# Nanobody design against a bacterial SnoaL-like domain-containing protein

Target sequence: MTPFDDPQAELAWMFLQSLCEGGDLDEGFALLSNDFTYWSIVTRTELDKKTFRRAVERRKQVFEVNIELIRCVNEGETVVVEGHCDGVSADRTRYDSPFVCIFETRDGMIISLREYSDTQSLAEVYPVACATPGRC

Starting nanobody, numbered sequentially along the chain: QVQLVESGGGLVQAGGSLRLSCTASGRISEILLYAWFRQAPGKEREFLATVFVSSDRKYYMDSVKGRFTISRDKGKNTVYLQMDSLKPEDTAVYYCTATISSDDYEYYWGQGTQVTVSS

Here is the predicted structure of the unmutated complex.
Amino acid sequence: MTPFDDPQAELAWMFLQSLCEGGDLDEGFALLSNDFTYWSIVTRTELDKKTFRRAVERRKQVFEVNIELIRCVNEGETVVVEGHCDGVSADRTRYDSPFVCIFETRDGMIISLREYSDTQSLAEVYPVACATPGRC
Amino acid sequence: QVQLVESGGGLVQAGGSLRLSCTASGRISEILLYAWFRQAPGKEREFLATVFVSSDRKYYMDSVKGRFTISRDKGKNTVYLQMDSLKPEDTAVYYCTATISSDDYEYYWGQGTQVTVSS
């Protein structure tokens, strides 16, 4: 099920959902090119596909998240997704952050993702990761 | 370690329909998704549609959405592309692909089947 008419917005949202609670990481990562790169405002560090997967797995060990779509805009093979992310850590601390993700796509695959989110909200649930680049 | 064989291509008039089949063999239990691509003479390869094996979720490019349908026979190792309302612009070699879970996701391609749509 997709709220989008645009297939590249649909691709981006499917990928983001795969990272959330109940998502299938193998299916999600199959949508990424092998030379995929990830960048985040939190760490300001670029990760390759394998390193990004390990970072997602570590985050899921600390807390799970769910996302809501606010809006999506795309032009050609560039997709911008605005959404809202929430989660609760094991000690019941709540993570609550708006986000913007900028995707580049090619041939039905995602080749890069740049993520902008609230770094202070993340520090409240996962302070060690936010203080150490590449730890997220 | 995965072989994909496409069939069902041929000559059809504009407005007609064709159904392509793709049969997989080898490490089929490890396949995460199947996809269809096409390549017209002198153009780059174009992604068309994907189906996920576990979830059965489907995804289509705008150029074919509403006209083409990807599906699987869950009891068999076969994926289909039903192509309706064909246009001369759909003339191309159509390729089936499969993606396998491993350390570095592996992508396998069939040899292709020709579809020609006459006006």
């Amino acid at each position: 099920m997709t709220p989008f008419d645009d297939p590249q917005a649909e691709l981006a949202w499917m990928f983001l959902q795969s990272l959330c609670e109940g998502g299938d990481l193998d299916e999600g990562f199959a949508l990424l090119s092998n030379d995929f790169t990830y960048w985040s405002i939190v760490t300001r560090t670029e990760l390759d596909k394998k390193t990004f997967r390990r970072a997602v797995e570590r985050r899921k060990q600390v807390f799970e998240v769910n996302i809501e779509l606010i809006r999506c805009v795309n032009e050609g093979e560039t997709v911008v997704v605005e959404g809202h992310c929430d989660g609760v850590s094991a000690d019941r601390t709540r993570y609550d952050s708006p986000f913007v993700c900028i995707f580049e796509t090619r041939d039905g695959m995602i080749i890069s993702l740049r993520e902008y989110s609230d770094t202070q909200s993340l520090a409240e649930v996962y302070p060690v990761a936010c203080a150490t680049p590449g730890r997220c | 370690q995965v072989q994909l064989v496409e069939s069902g291509g041929g000559l059809v008039q504009a407005g007609g329909s064709l159904r392509l089949s793709c049969t997989a063999s080898g490490r089929i239990s490890e396949i995460l998704l199947y996809a269809w691509f096409r390549q017209a003479p002198g153009k780059e390869r174009e992604f068309l549609a994907t189906v996920f094996v576990s979830s059965d979720r489907k995804y289509y490019m705008d150029s074919v959405k509403g006209r083409f349908t990807i599906s699987r026979d869950k009891g068999k190792n076969t994926v289909y592309l039903q192509m309706d309302s064909l246009k001369p612009e759909d003339t191309a070699v159509y390729y089936c692909t499969a993606t396998i879970s491993s350390d570095d996701y592996e992508y396998y391609w069939g040899q292709g089947t020709q579809v020609t749509v006459s006006s």

All structures and outcomes here came from computational prediction, not measurement.

## The loops facing the target's D24–A30 stretch

Trial 1 was L32→F + Y105→M. In CDR1, L32 lay against the target's D26; in CDR3, Y105 rested on target F29, A30 and K49 and hydrogen-bonded to R53. Were the binder to take on both swaps, the predicted result would be a large loss of binding. No reliable complex emerged. Methionine lacks tyrosine's ring and hydroxyl, but the bulkier F32 could also have been responsible.

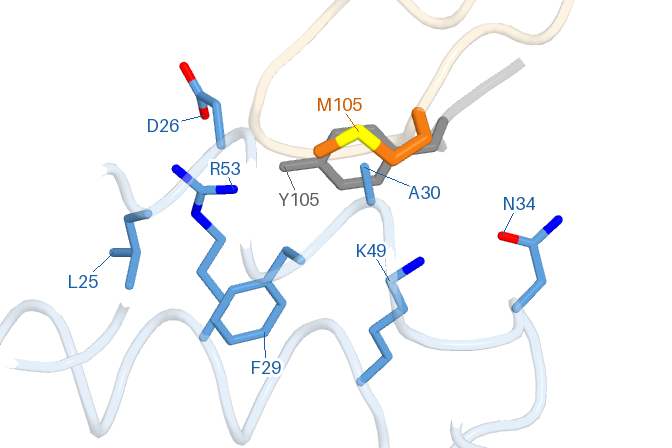
Y105→M near target F29, A30, K49 and R53, with the old side chain gray, the new one orange and target residues blue. The close-ups each come from a single predicted structure, whose polar contacts are dashed; only those that persist from model to model count as bonds in the text.

Trial 2 made S54→K in CDR2, where serine only grazed target D24 and E27. For this binder, the swap was predicted to help binding, and it was kept. K54 formed a salt bridge with D24, so a long, positive side chain apparently suited this acidic patch.

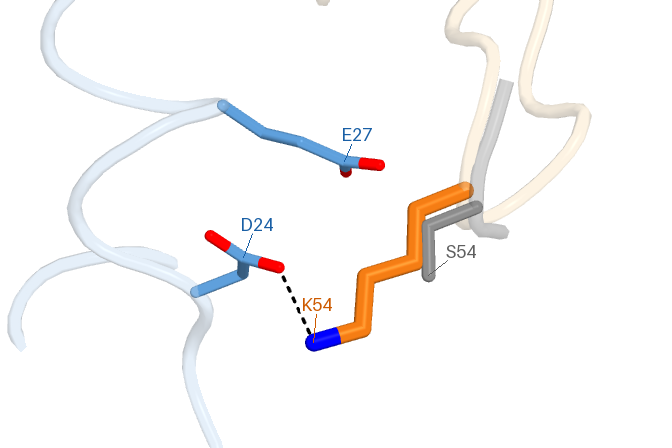
S54→K beside target D24 and E27.

## CDR3 and CDR1

Trial 3 combined S101→L + D104→E in CDR3. S101 brushed target D26, while D104 had a salt bridge to target K50 and a backbone hydrogen bond to N34. The variant was expected to bind about as well as the running best, which stayed. L101 settled against D26, but the longer E104 kept only faint contact with K50 and N34. A gain and a loss may have cancelled.

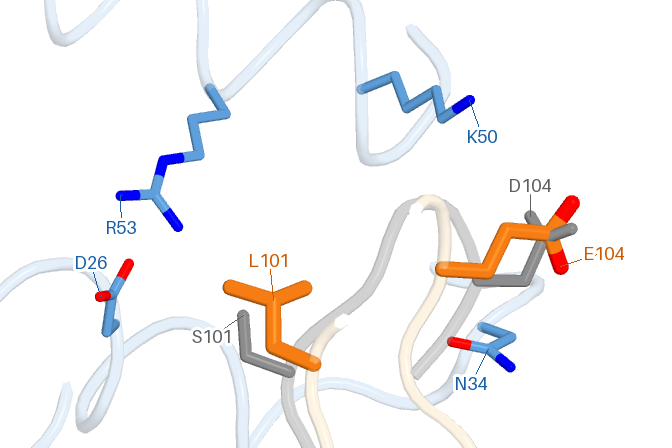
S101→L + D104→E with target D26, N34, K50 and R53.

Trial 4 swapped in T99→I, at a CDR3 position without lasting target contact. The modelled binder ended up binding much like the running best, and the swap was dropped. I99 just reached target A30, probably too lightly to matter, and the binder's Y105 lost a backbone hydrogen bond to target N34.

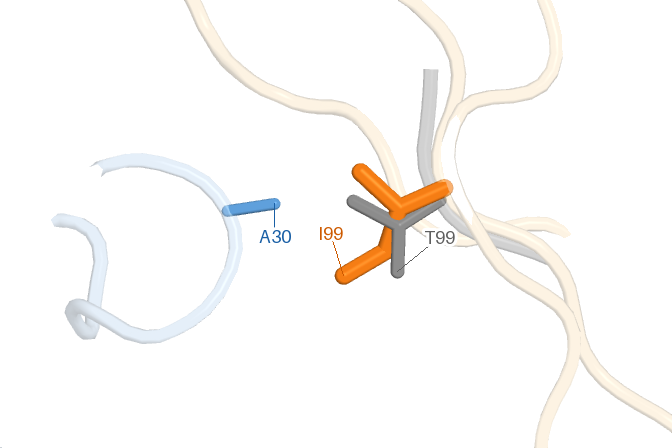
T99→I near target A30.

Trial 5 assessed L33→F + D104→A. L33, in CDR1, lightly touched target A30, and D104 bonded to target K50 and N34. The binder was predicted to underperform the running best by a wide margin. Its placement on the target was uncertain. Alanine could not form the salt bridge, but neither had E104 in a tolerated variant, so crowding by F33 was also plausible.

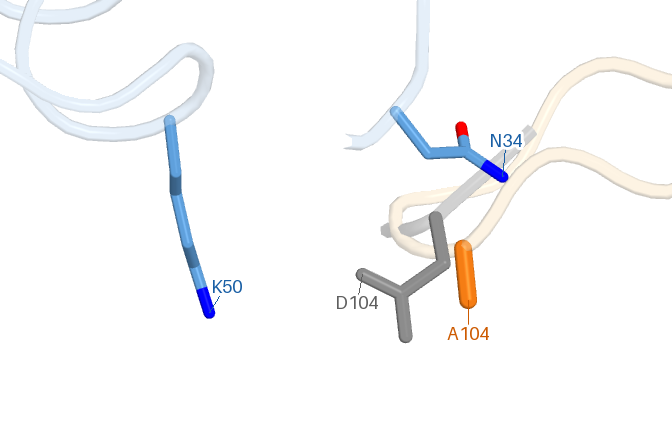
D104→A with target N34 and K50.

Trial 6 was L32→I + I100→V. L32 leaned on target D26, while I100, in CDR3, had no regular target contact. With both swaps, the computed result was an improvement in binding, giving a new running best. I32 spread across target D26, E27 and A30, V100 stayed off the target, and the binder's D104 lost its backbone bond to N34. Isoleucine's branching may have fitted this helix better, though neither swap was tested alone.

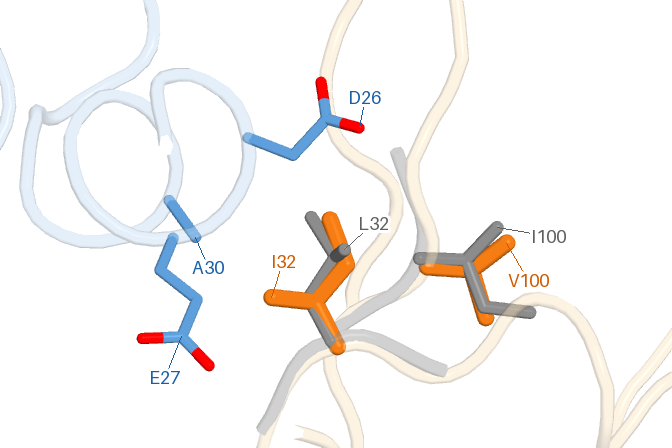
L32→I + I100→V with target D26, E27 and A30.

## CDR2 and the target's E27

Trial 7 paired F52→K + Y105→H. F52, in CDR2, covered target E27 and L31; Y105 lay on target F29, A30 and K49 and hydrogen-bonded to N34 and R53. The pair was predicted to hinder binding severely and was discarded. No dependable pose was found. Charge beside the hydrophobic L31, or a smaller ring at 105, could each have spoiled the fit.

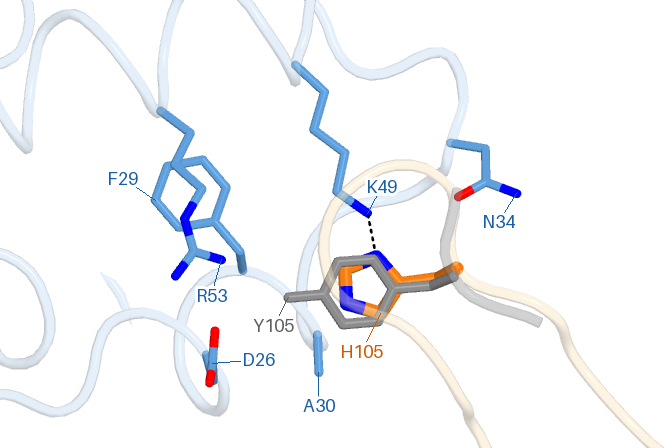
Y105→H near target F29, A30, N34, K49 and R53.

Trial 8 made F52→Y + S55→G. F52 sat against target E27 and L31, and S55 hydrogen-bonded to E27 through both backbone and side chain. This variant was expected to bind far less tightly than the running best. Its position could not be established. Glycine removed a bonding hydroxyl, while tyrosine added one that may not have fitted.

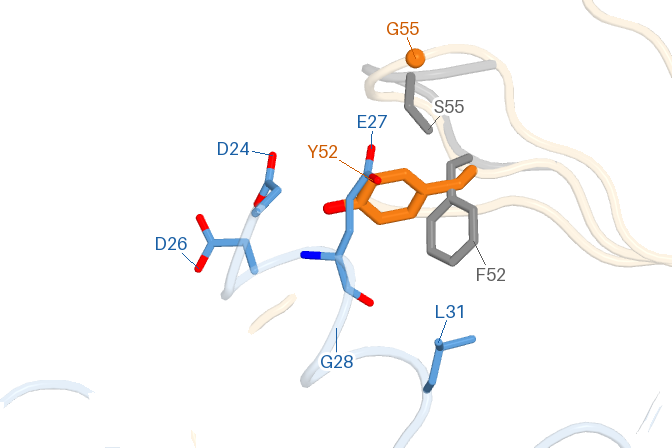
F52→Y + S55→G overlaid on the earlier design's pose, with target D24, D26, E27 and L31.

Trial 9 swapped in K54→W + S55→H, replacing the residues that bonded to target D24 and E27, respectively. The nanobody ended up a much weaker predicted binder, and neither swap was kept. No trustworthy complex formed. Two bulky rings probably matched these carboxylates less well than lysine's charge and serine's small hydroxyl.

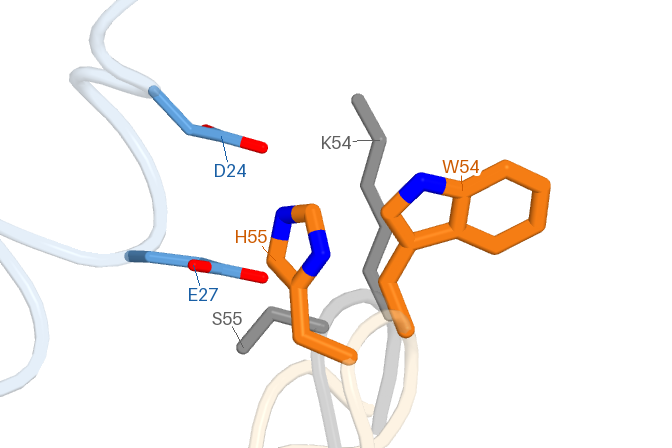
K54→W + S55→H beside target D24 and E27.

## Around the target's D26 and A30

Trial 10 assessed D56→G + S101→L. D56, in CDR2, made no consistent target contact, and S101 skimmed target D26. The binder was predicted to outperform the running best and replaced it.

L101 pressed against D26, while G56 stayed clear. The binder's K54 gained a backbone hydrogen bond to target E27, and its K65 a salt bridge to E10, although packing on target A30 and L31 diminished. Removing a negative charge near an acidic surface may have helped, but the two contributions could not be separated.

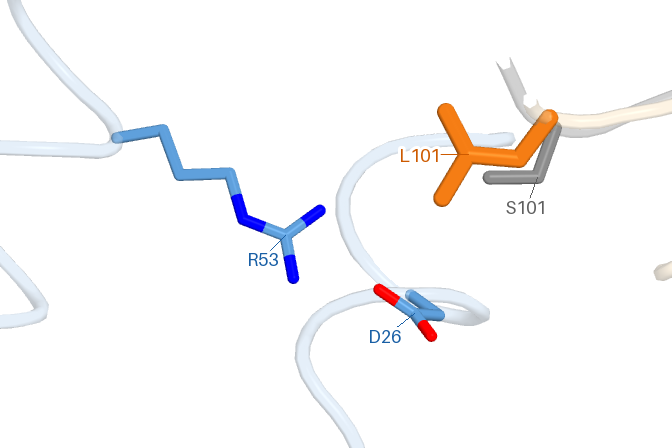
S101→L with target D26 and R53.

Trial 11 was L101→W + D103→E + Y107→P, all in CDR3. L101 contacted target D26, D103 grazed K50, and Y107 rested on M109. Were the binder to adopt all three, the modelled result would be a loss of binding, so the running best stood.

None of the new residues held contact with the target. Binder I32 and L33 regained packing on A30, but Y105 lost hydrogen bonds to D26 and N34, and K54 its bond to E27. Tryptophan's bulk or proline's rigidity may have shifted the loop.

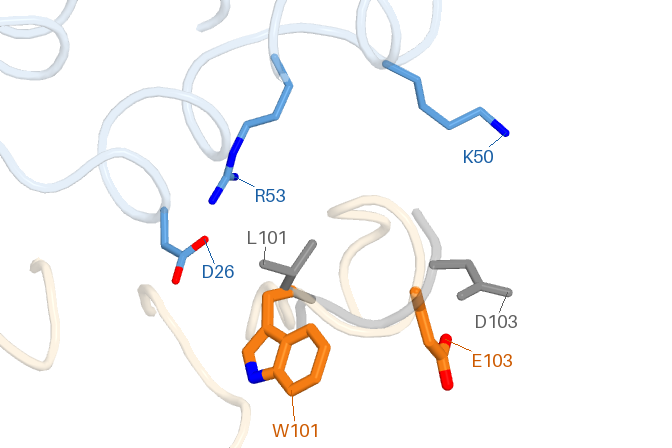
L101→W + D103→E with target D26, K50 and R53.

Trial 12 made L33→I + S55→N. L33 was in marginal contact with target A30, and S55 held its hydrogen bonds to E27. For this binder, the pair was predicted to hinder binding greatly and was set aside.

I33 sat more firmly on A30, but N55 scarcely reached E27. The binder's I32 also came away from D26 and E27, and K54 lost its backbone bond. This suggested that serine's fit at E27 supported neighbouring contacts, though I33 may have contributed to the disruption.

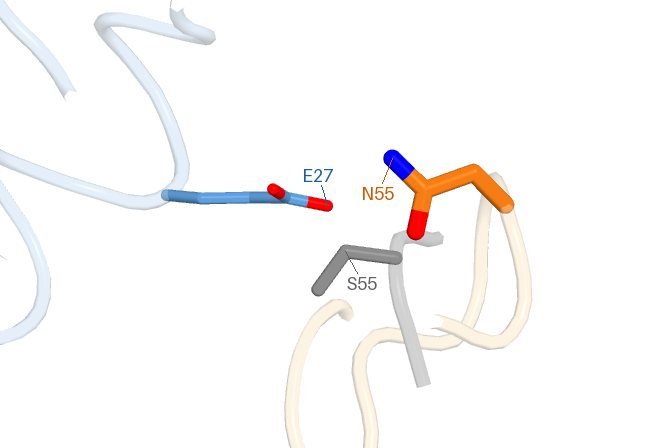
S55→N beside target E27.

Trial 13 combined I32→Y + Y105→L. I32 touched target D26 and E27; Y105 lay over target F29, A30 and K49 and hydrogen-bonded to N34 and the D26 backbone. The variant was expected to bind much less tightly than the running best. No convincing pose resulted. As in trial 1, a ring arrived at 32 while one left 105, so either could have been the cause.

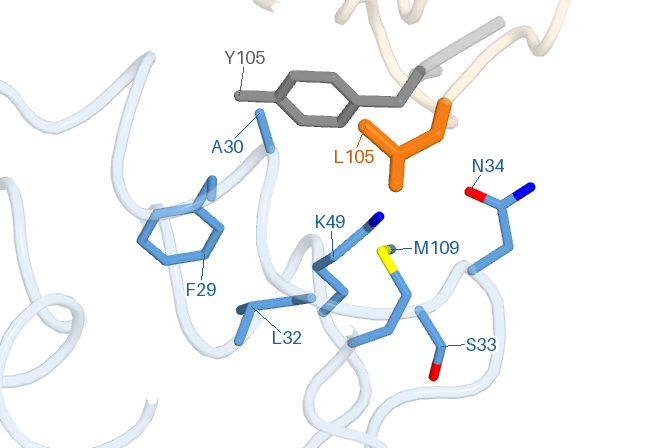
Y105→L near target F29, A30, N34 and K49.

Trial 14 swapped in T99→I + S102→L + Y107→E in CDR3. T99 brushed target A30, S102 had no stable contact, and Y107 lay against target M109. The nanobody ended up a stronger predicted binder, and all three were carried forward.

I99 now met M109, while L102 and E107 stayed off the target. Binder I32 regained A30, but K54's backbone bond and K65's salt bridge disappeared. Isoleucine may have taken over tyrosine's hydrophobic role. Since T99→I alone had been neutral earlier, any benefit from it probably depended on other swaps.

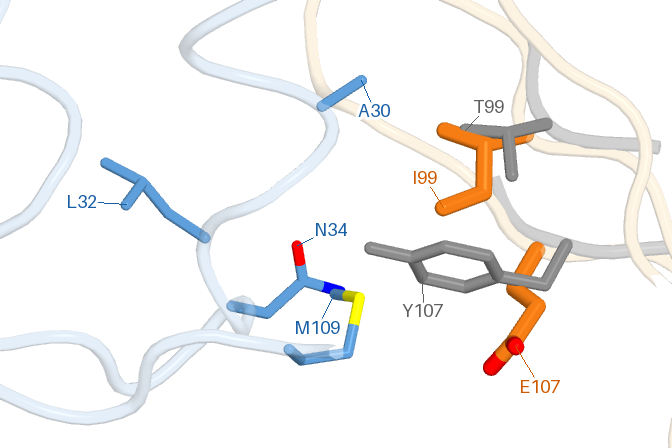
T99→I + Y107→E with target A30, L32, N34 and M109.

Trial 15 assessed I32→V + L101→G. I32 spanned target D26, E27 and A30, and L101 also covered D26. The binder was predicted to underperform the running best substantially, and the swaps were dropped.

V32 kept only A30, and G101 lost contact, although binder L102 moved onto D26. The binder's Y59 shifted from target P7 and E10 toward L31 and G108. Shortening both side chains probably let the nanobody slide out of position.

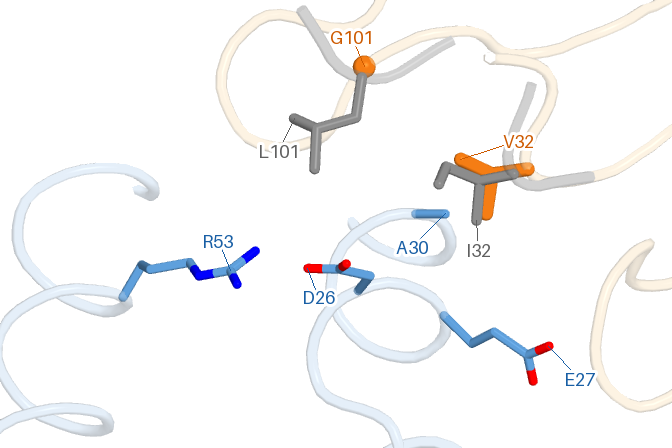
I32→V + L101→G with target D26, E27, A30 and R53.

## What the target wants

The overall best came from trial 14, with a confidently modelled interface and far better predicted binding than the start. It carried L32→I + S54→K + D56→G + T99→I + I100→V + S101→L + S102→L + Y107→E.

Final sequence: QVQLVESGGGLVQAGGSLRLSCTASGRISEIILYAWFRQAPGKEREFLATVFVKSGRKYYMDSVKGRFTISRDKGKNTVYLQMDSLKPEDTAVYYCTAIVLLDDYEEYWGQGTQVTVSS

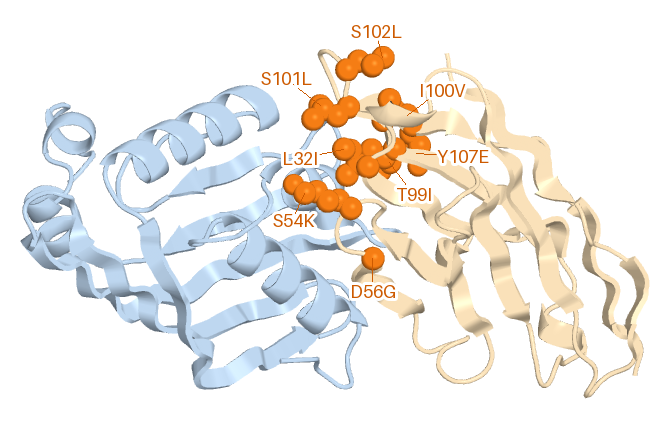
The final complex, with the target pale blue, the binder pale orange and side chains changed from the start as orange spheres.

The predictions favored medium-sized aliphatic side chains against the target's D26–A30 helix, namely binder I32, L33 and L101, with I99 covering target M109. At the acidic D24 and E27, they favored a positive K54, the only gain traced to a single swap, and a small, hydrogen-bonding S55. Binder F52 supplied a nonpolar ring over target E27 and L31, and Y105 a hydroxyl-bearing ring among F29, A30, K49 and R53.

Binder D104 paired with target K50, though that bridge appeared dispensable. Binder Y59 lay across target P7, E10, L11 and M14, and F47 against D107 and G108, but neither was varied.

The predictions argued against aromatic rings at binder positions 32 and 33, shrinking 32 and 101 together, and replacing F52, S55 or Y105. Each of these warnings came from combined swaps, so the individual costs remained uncertain.